# A minibinder against a bacterial DUF1801 protein

The target was a bacterial protein containing DUF1801, a domain of unknown function. The sequence used may represent only one domain of that protein.

Target sequence: MALREIILEFDAEISEAWKYRMPFFLFRQKMFCYLWIDRKTRQPYIGIVEGGKLTHPALIRGSRARMKIIRIEPEKDIPIKTIYNVLEMAQRFYQ

Its binding site combined aromatic residues (Y20, F24, Y34, W36, Y45), methionines (M22, M31, M67) and basic residues (K19, R21, K30, R64, R66), set mostly on strands and loops. The binder was a helical protein of 92 residues.

Starting design: NEYYNPEIEKSLQLLKEVAPIAKEKLASKSKEISAKIKKLEKVIKKLENAPETDIEGRVNLIEDAIAILESVYKLGGGNDKELKKYIKLLSQ

In silico complex, binder last:
Amino acid sequence: MALREIILEFDAEISEAWKYRMPFFLFRQKMFCYLWIDRKTRQPYIGIVEGGKLTHPALIRGSRARMKIIRIEPEKDIPIKTIYNVLEMAQRFYQ
Amino acid sequence: NEYYNPEIEKSLQLLKEVAPIAKEKLASKSKEISAKIKKLEKVIKKLENAPETDIEGRVNLIEDAIAILESVYKLGGGNDKELKKYIKLLSQ
Repeated sequence: MALREIILEFDAEISEAWKYRMPFFLFRQKMFCYLWIDRKTRQPYIGIVEGGKLTHPALIRGSRARMKIIRIEPEKDIPIKTIYNVLEMAQRFYQ
Repeated sequence: NEYYNPEIEKSLQLLKEVAPIAKEKLASKSKEISAKIKKLEKVIKKLENAPETDIEGRVNLIEDAIAILESVYKLGGGNDKELKKYIKLLSQ
């Protein structure tokens, strides 16, 4: 999937793991982000584990307390610059 | 059951074990700690009642509960070995 490759290309220290039967990306051995699909709309989105610590126009909290998401429109180009900007902000909370 | 998730169930079980331990050891130390433990109990109850089909929502509640437990541990002095053990198990 193109989203998976985009996330892996962001930083060489990112690795993949399954936790809770969800596909997570780890940064420095901690959950960093994940890929999910909205069950009703079939819209993919990227979950940002520390998203609650961030303010960015692309981040949507919904009903979440800790995490936020970036929704991906399947019929448009993937917004790689926006994704990387959010991932750079999120990285700062990891040692 | 295709929605059964052993990692979520293990996390829920660990949270149900540790909340009364944290309450017994630390709740009387301050009103702030007591309030956070009550919030932890509410989050655990929400997790127990969450739909099995809402895997992401259940994970979000687990992570909220872990953050509360870490706050209680730190406010309580940051040295309780039993709480530290549970935090490590929950964070794996």

The binder's N-terminal loop and first helix met target K19, Y20 and R21. Its third helix ran past target Y20, M22, Y34, W36 and Y45 and along the loop from R64 to M67. All structures and binding changes described here were computational predictions, not experimental observations. Each candidate carried mutations in the binder and was made from, and compared with, the best design so far.

## E56R

The E56R candidate ranked far lower than the starting design. In the binder's third helix, E56 had hydrogen-bonded to target Y34 and Y45, packed against both and W36, and formed a salt bridge with target R64. With arginine, no reliable pose emerged. Reversing the charge probably turned attraction to R64 into repulsion and removed the tyrosines' hydrogen-bond acceptor.

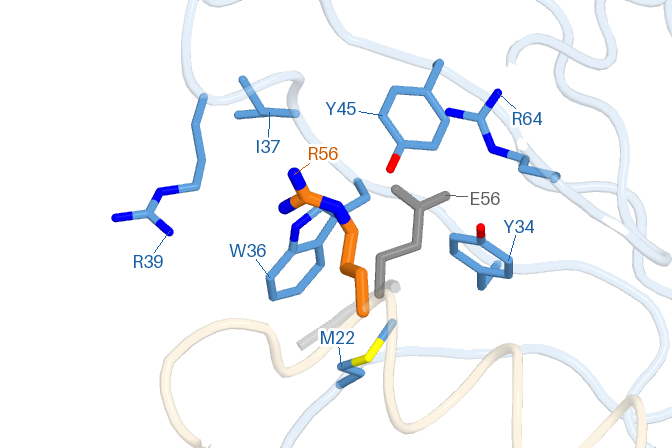
E56R near target Y34, W36, Y45 and R64, with the old side chain gray, the new one orange and target residues blue. Dashes in these pictures mark polar contacts in a single prediction; a bond that most other predictions lack is treated as absent in the text.

## T53Q, E56N and D64M

Together, T53Q, E56N and D64M made the modelled interaction much weaker. The backbone of binder loop residue T53 had hydrogen-bonded to target R39, while D64, in the third helix, had bonded to the backbone of target R66. Methionine's side chain could not replace that bond, and asparagine lacked the charge and reach of E56. The complex could not be placed with confidence, nor the three effects separated.

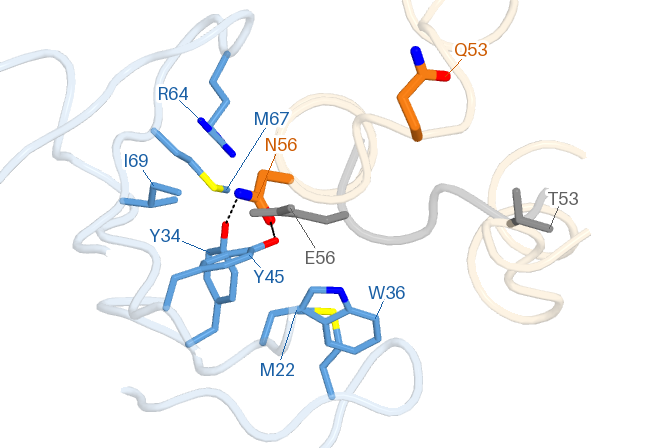
E56N and T53Q, with target Y34, W36, Y45 and R64.

## E7R

With E7R, the ranking fell sharply. E7, in the binder's first helix, had packed against target K19 and Y20 and hydrogen-bonded to the Y20 backbone. The candidate had no dependable pose, perhaps because arginine brought positive charge toward target K19 and R21 while giving up a hydrogen-bond acceptor.

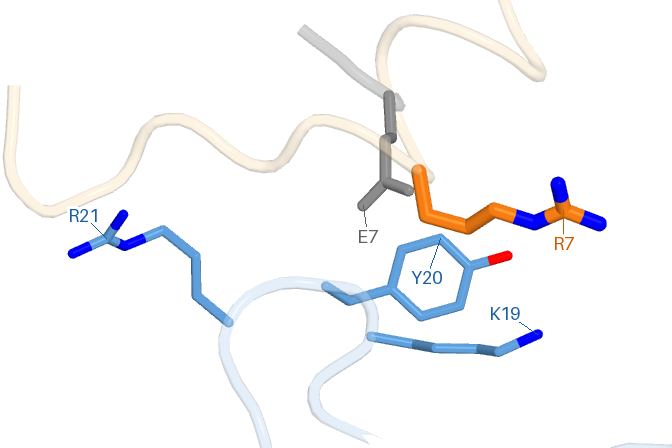
E7R beside target K19, Y20 and R21.

## N5M

N5M greatly weakened the modelled interaction. From the binder's N-terminal loop, N5 had hydrogen-bonded to the backbone of target Y20 and rested against Y20 and R21. Methionine left the binding arrangement uncertain, plausibly because it had no amide to pair with that backbone.

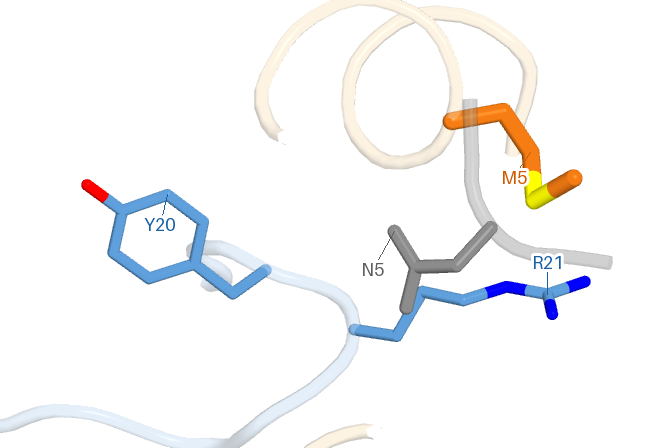
N5M beside target Y20 and R21.

## E56W, L90A and S91W

A candidate combining E56W, L90A and S91W ranked much lower. In the binder's fourth helix, L90 and S91 had only grazed the target around K19. Tryptophan in place of E56 removed the carboxylate serving target Y34, Y45 and R64. That loss was a likely contributor, although no mutation was isolated and no trustworthy pose was found.

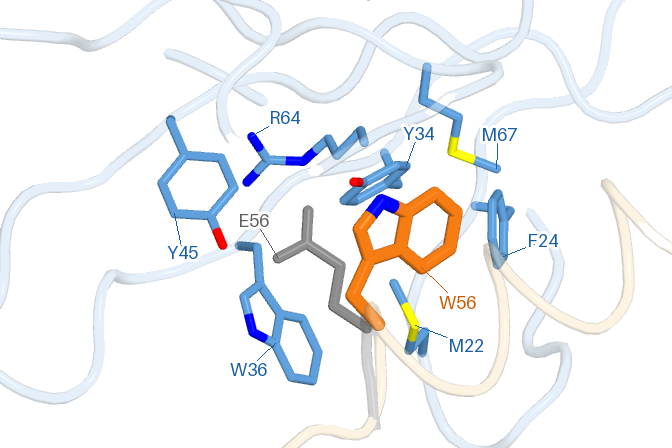
E56W overlaid on the earlier design's pose, with target Y34, W36, Y45 and R64.

## N5Q

The modelled interaction became far weaker with N5Q. Glutamine kept the amide of binder N5 but extended it by a methylene group, and the pose became unreliable. The hydrogen bond to the backbone of target Y20 apparently depended on length as well as chemistry.

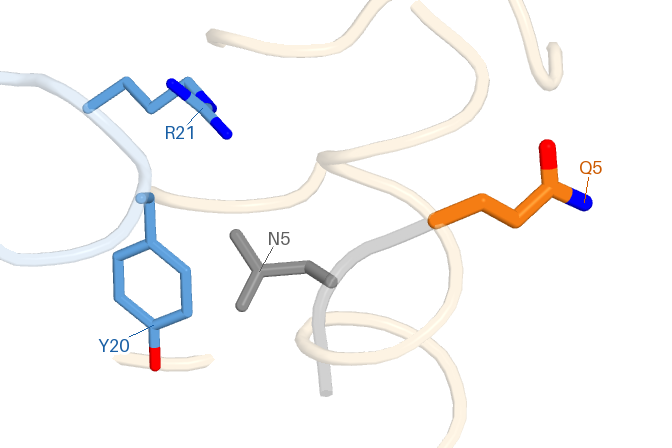
N5Q next to target Y20 and R21.

## D54N, E63D and L90K

D54N, E63D and L90K together ranked far below the starting design. Binder loop residue D54 had made no lasting target contact. E63, in the third helix, had hydrogen-bonded to target Y20, formed a salt bridge with R66 and packed against M67. Aspartate shortened that side chain, while L90K added positive charge near target K19. Without a credible pose, the cause remained unresolved.

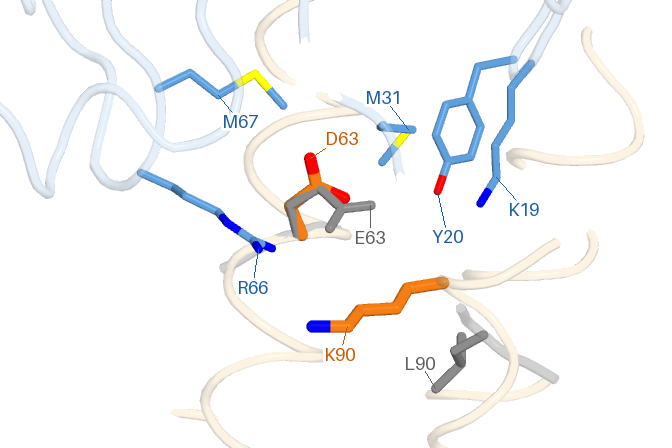
E63D and L90K overlaid on the earlier design's pose, with target K19, Y20, R66 and M67.

## V59F

V59F ranked lower. Valine, in the binder's third helix, had packed against target Y20 and M22, and phenylalanine also reached F24, M31, Y34 and M67. However, binder E56 lost its salt bridge to target R64, and binder E63 its hydrogen bond to target Y20. The ring seemingly gained hydrophobic contact at the expense of its neighbours' polar interactions.

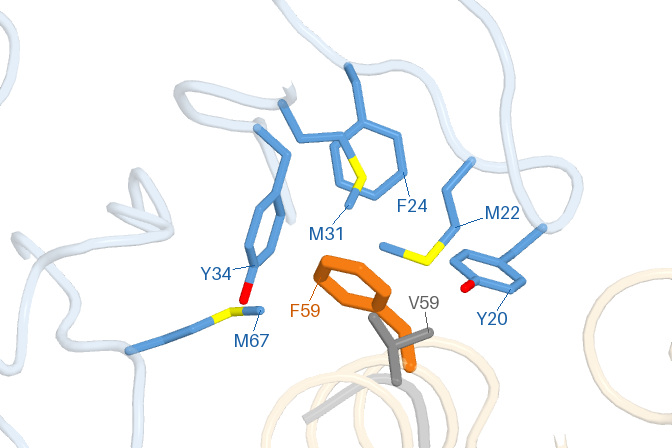
V59F among target Y20, M22, F24, M31, Y34 and M67.

## N5Y, I55Y and D64Y

Introducing N5Y, I55Y and D64Y left the modelled interaction much weaker. Binder I55, in the third helix, had packed against target M22, while N5 and D64 had hydrogen-bonded to the target backbone. No convincing pose remained. Tyrosine may have been too bulky at any of these positions.

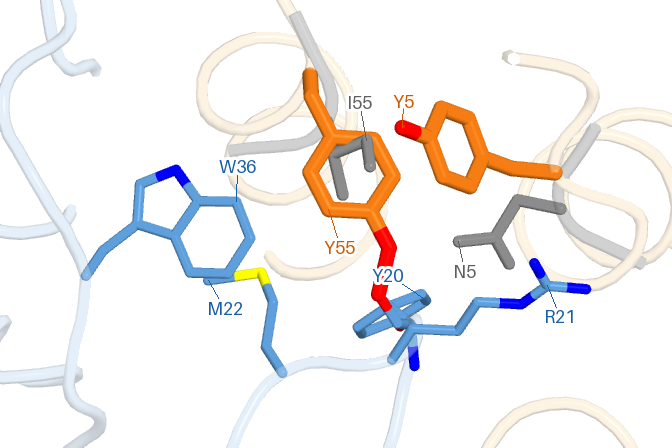
I55Y and N5Y, with target Y20, R21, M22 and W36.

## E63G

E63G made the modelled interaction far stronger. Glycine gave up the hydrogen bond to target Y20 and the salt bridge to R66, only brushing R66 and M67, and binder N5 stopped packing against target R21. In exchange, binder S11 hydrogen-bonded to target Y20, binder V59 reached target F24, and binder A67 packed against target R66.

Removing the side chain probably let the helix settle more snugly, outweighing both the lost bonds and glycine's usual cost to helix stability. This candidate became the best design so far.

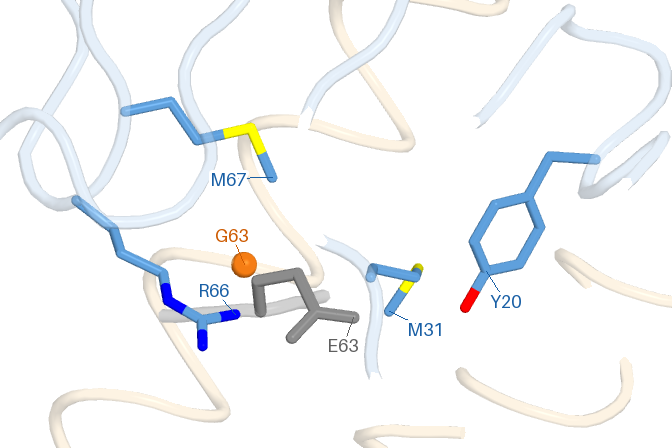
E63G near target Y20, M31, R66 and M67.

## P20A, T53S and I66V

Adding P20A, T53S and I66V produced a candidate that ranked higher. Binder positions 20, in the first helix, and 53, in a loop, had no persistent target contact before or after. Position 66, in the third helix, only skimmed target R66 with either side chain. Elsewhere, binder S11 gained packing against target Y20, and binder S91 against target K30.

Replacing a helical proline may have helped the fold, but the mutated residues' contacts did not explain the gain, and none was tested alone. All three were carried forward with E63G.

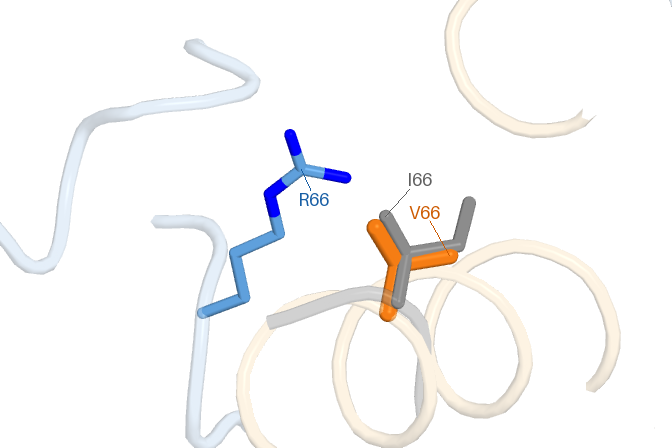
I66V beside target R66.

## E56Y, I62D and D64E

Relative to the new best design so far, E56Y, I62D and D64E ranked far lower. Tyrosine removed the charge of binder E56, and aspartate put a charge where I62, in the third helix, had packed against target Y20. Glutamate lengthened D64, which by then bonded to the backbone of target A65 and R66. Any of these could have caused the loss of a reliable pose.

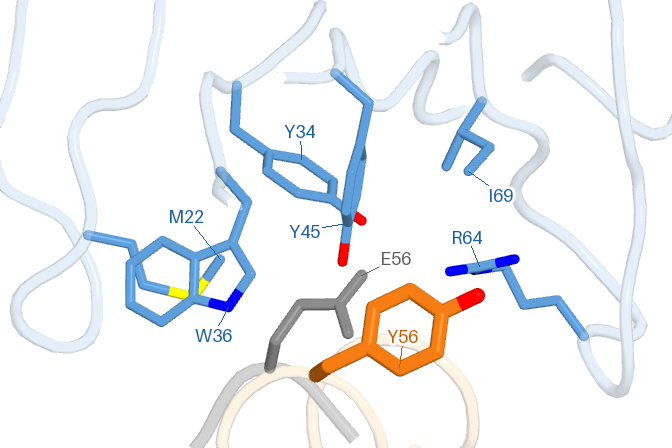
E56Y overlaid on the earlier design's pose, with target Y34, W36, Y45 and R64.

## Y3F, N5Y and I8L

The modelled interaction weakened sharply with Y3F, N5Y and I8L. Binder loop position 3 still grazed target R21, but Y5 made no sustained contact, and L8, in the first helix, scarcely met target Y20, where isoleucine had packed. The pose shifted, binder E2 and Y4 lost their backbone hydrogen bonds to target R21, and S11 lost its packing against Y20. Earlier results made N5Y a plausible, though unproven, cause.

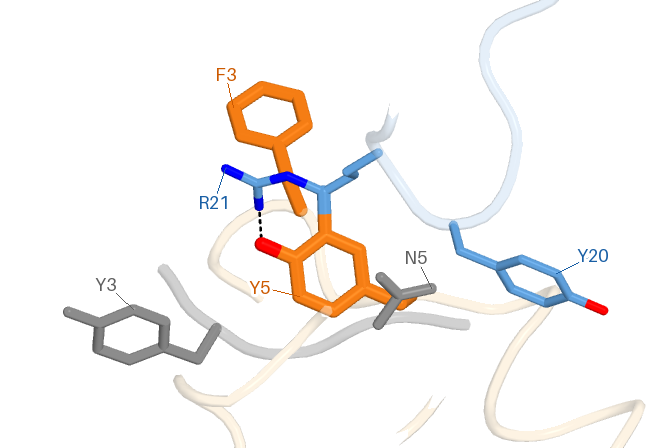
N5Y and Y3F beside target Y20 and R21.

## E56L

E56L ranked much lower. Binder E56 had packed against target M22, Y34, W36 and Y45, surroundings that might seem to suit leucine, yet the pose became uncertain. As with the other replacements here, the likely deficit was a carboxylate able to reach both tyrosines and target R64.

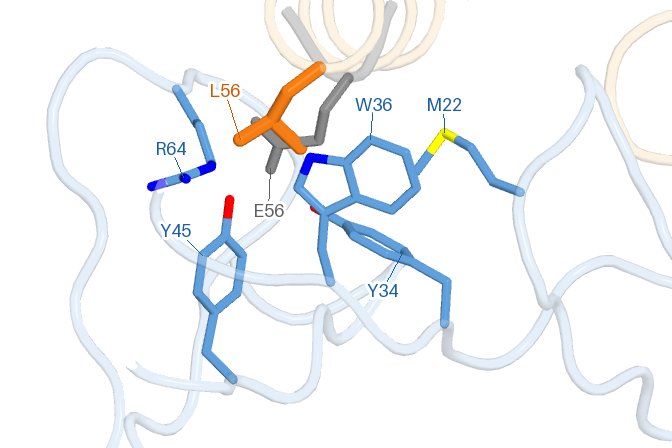
E56L overlaid on the earlier design's pose, with target M22, Y34, W36, Y45 and R64.

## D64V

With D64V, the modelled interaction was much weaker. Valine still packed against target A65 but lost aspartate's hydrogen bonds to the A65 and R66 backbone. Binder N60 and G63 gained hydrogen bonds to target R66, while N60 lost its bond to target Y34, S11 its packing on Y20, and V59 its packing on F24. Aspartate had probably held the helix in register against the target loop.

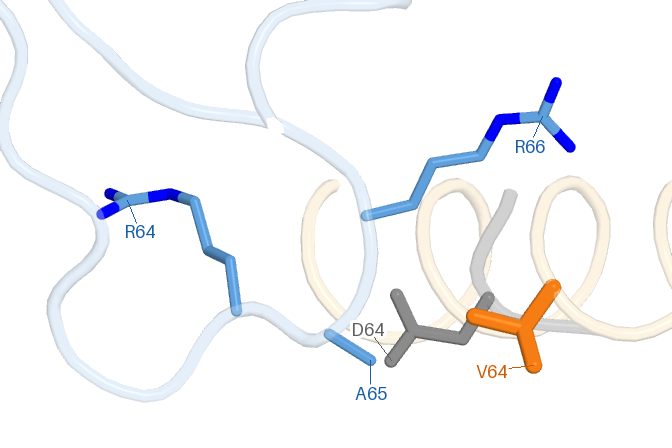
D64V beside target R64, A65 and R66.

## N5F

N5F dropped the ranking steeply and yielded no dependable pose. Phenylalanine could not reproduce the hydrogen bond from binder N5 to the backbone of target Y20, again suggesting a need for a short polar side chain.

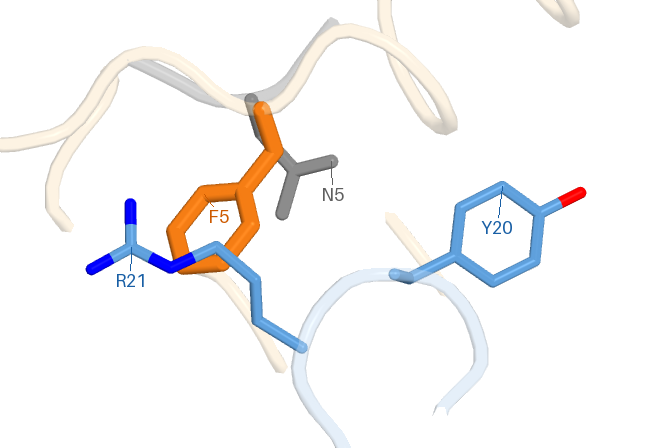
N5F overlaid on the earlier design's pose, with target Y20 and R21.

## What the predictions favored

The best design overall carried P20A, T53S, E63G and I66V. It ranked far higher than the starting design, and its interface was predicted with confidence.

Final design: NEYYNPEIEKSLQLLKEVAAIAKEKLASKSKEISAKIKKLEKVIKKLENAPESDIEGRVNLIGDAVAILESVYKLGGGNDKELKKYIKLLSQ

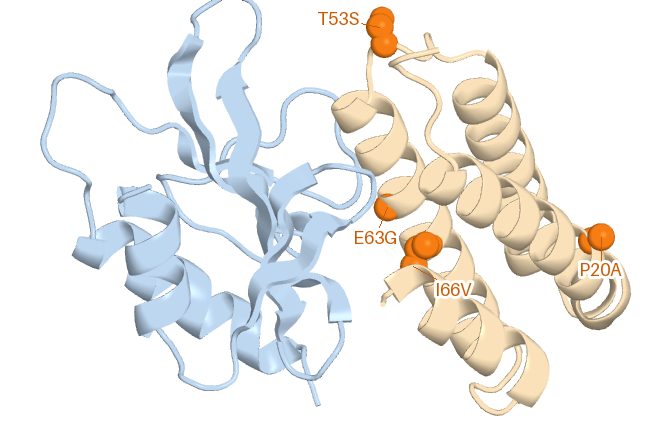
The final complex, with the target pale blue, the binder pale orange and side chains differing from the start as orange spheres.

The predictions favored precisely sized polar side chains on the binder. These were asparagine at 5 and glutamate at 7 for the backbone of target Y20, glutamate at 56 for target Y34, Y45 and R64, and aspartate at 64 for the backbone of target A65 and R66. A single mutation at each position was enough to weaken the modelled interaction greatly.

Binder I8, I55, V59 and I62 supplied aliphatic packing around target Y20 and M22, although only V59 was probed alone. Position 63 did best as glycine, even at the price of a salt bridge.

The changes to avoid were positive charge at binder positions 7 and 56, longer side chains at 5, hydrophobic replacements at 56 and 64, and aromatic bulk at 59. Overall, the predictions favored a close fit that preserved the polar anchors over simply adding contacts.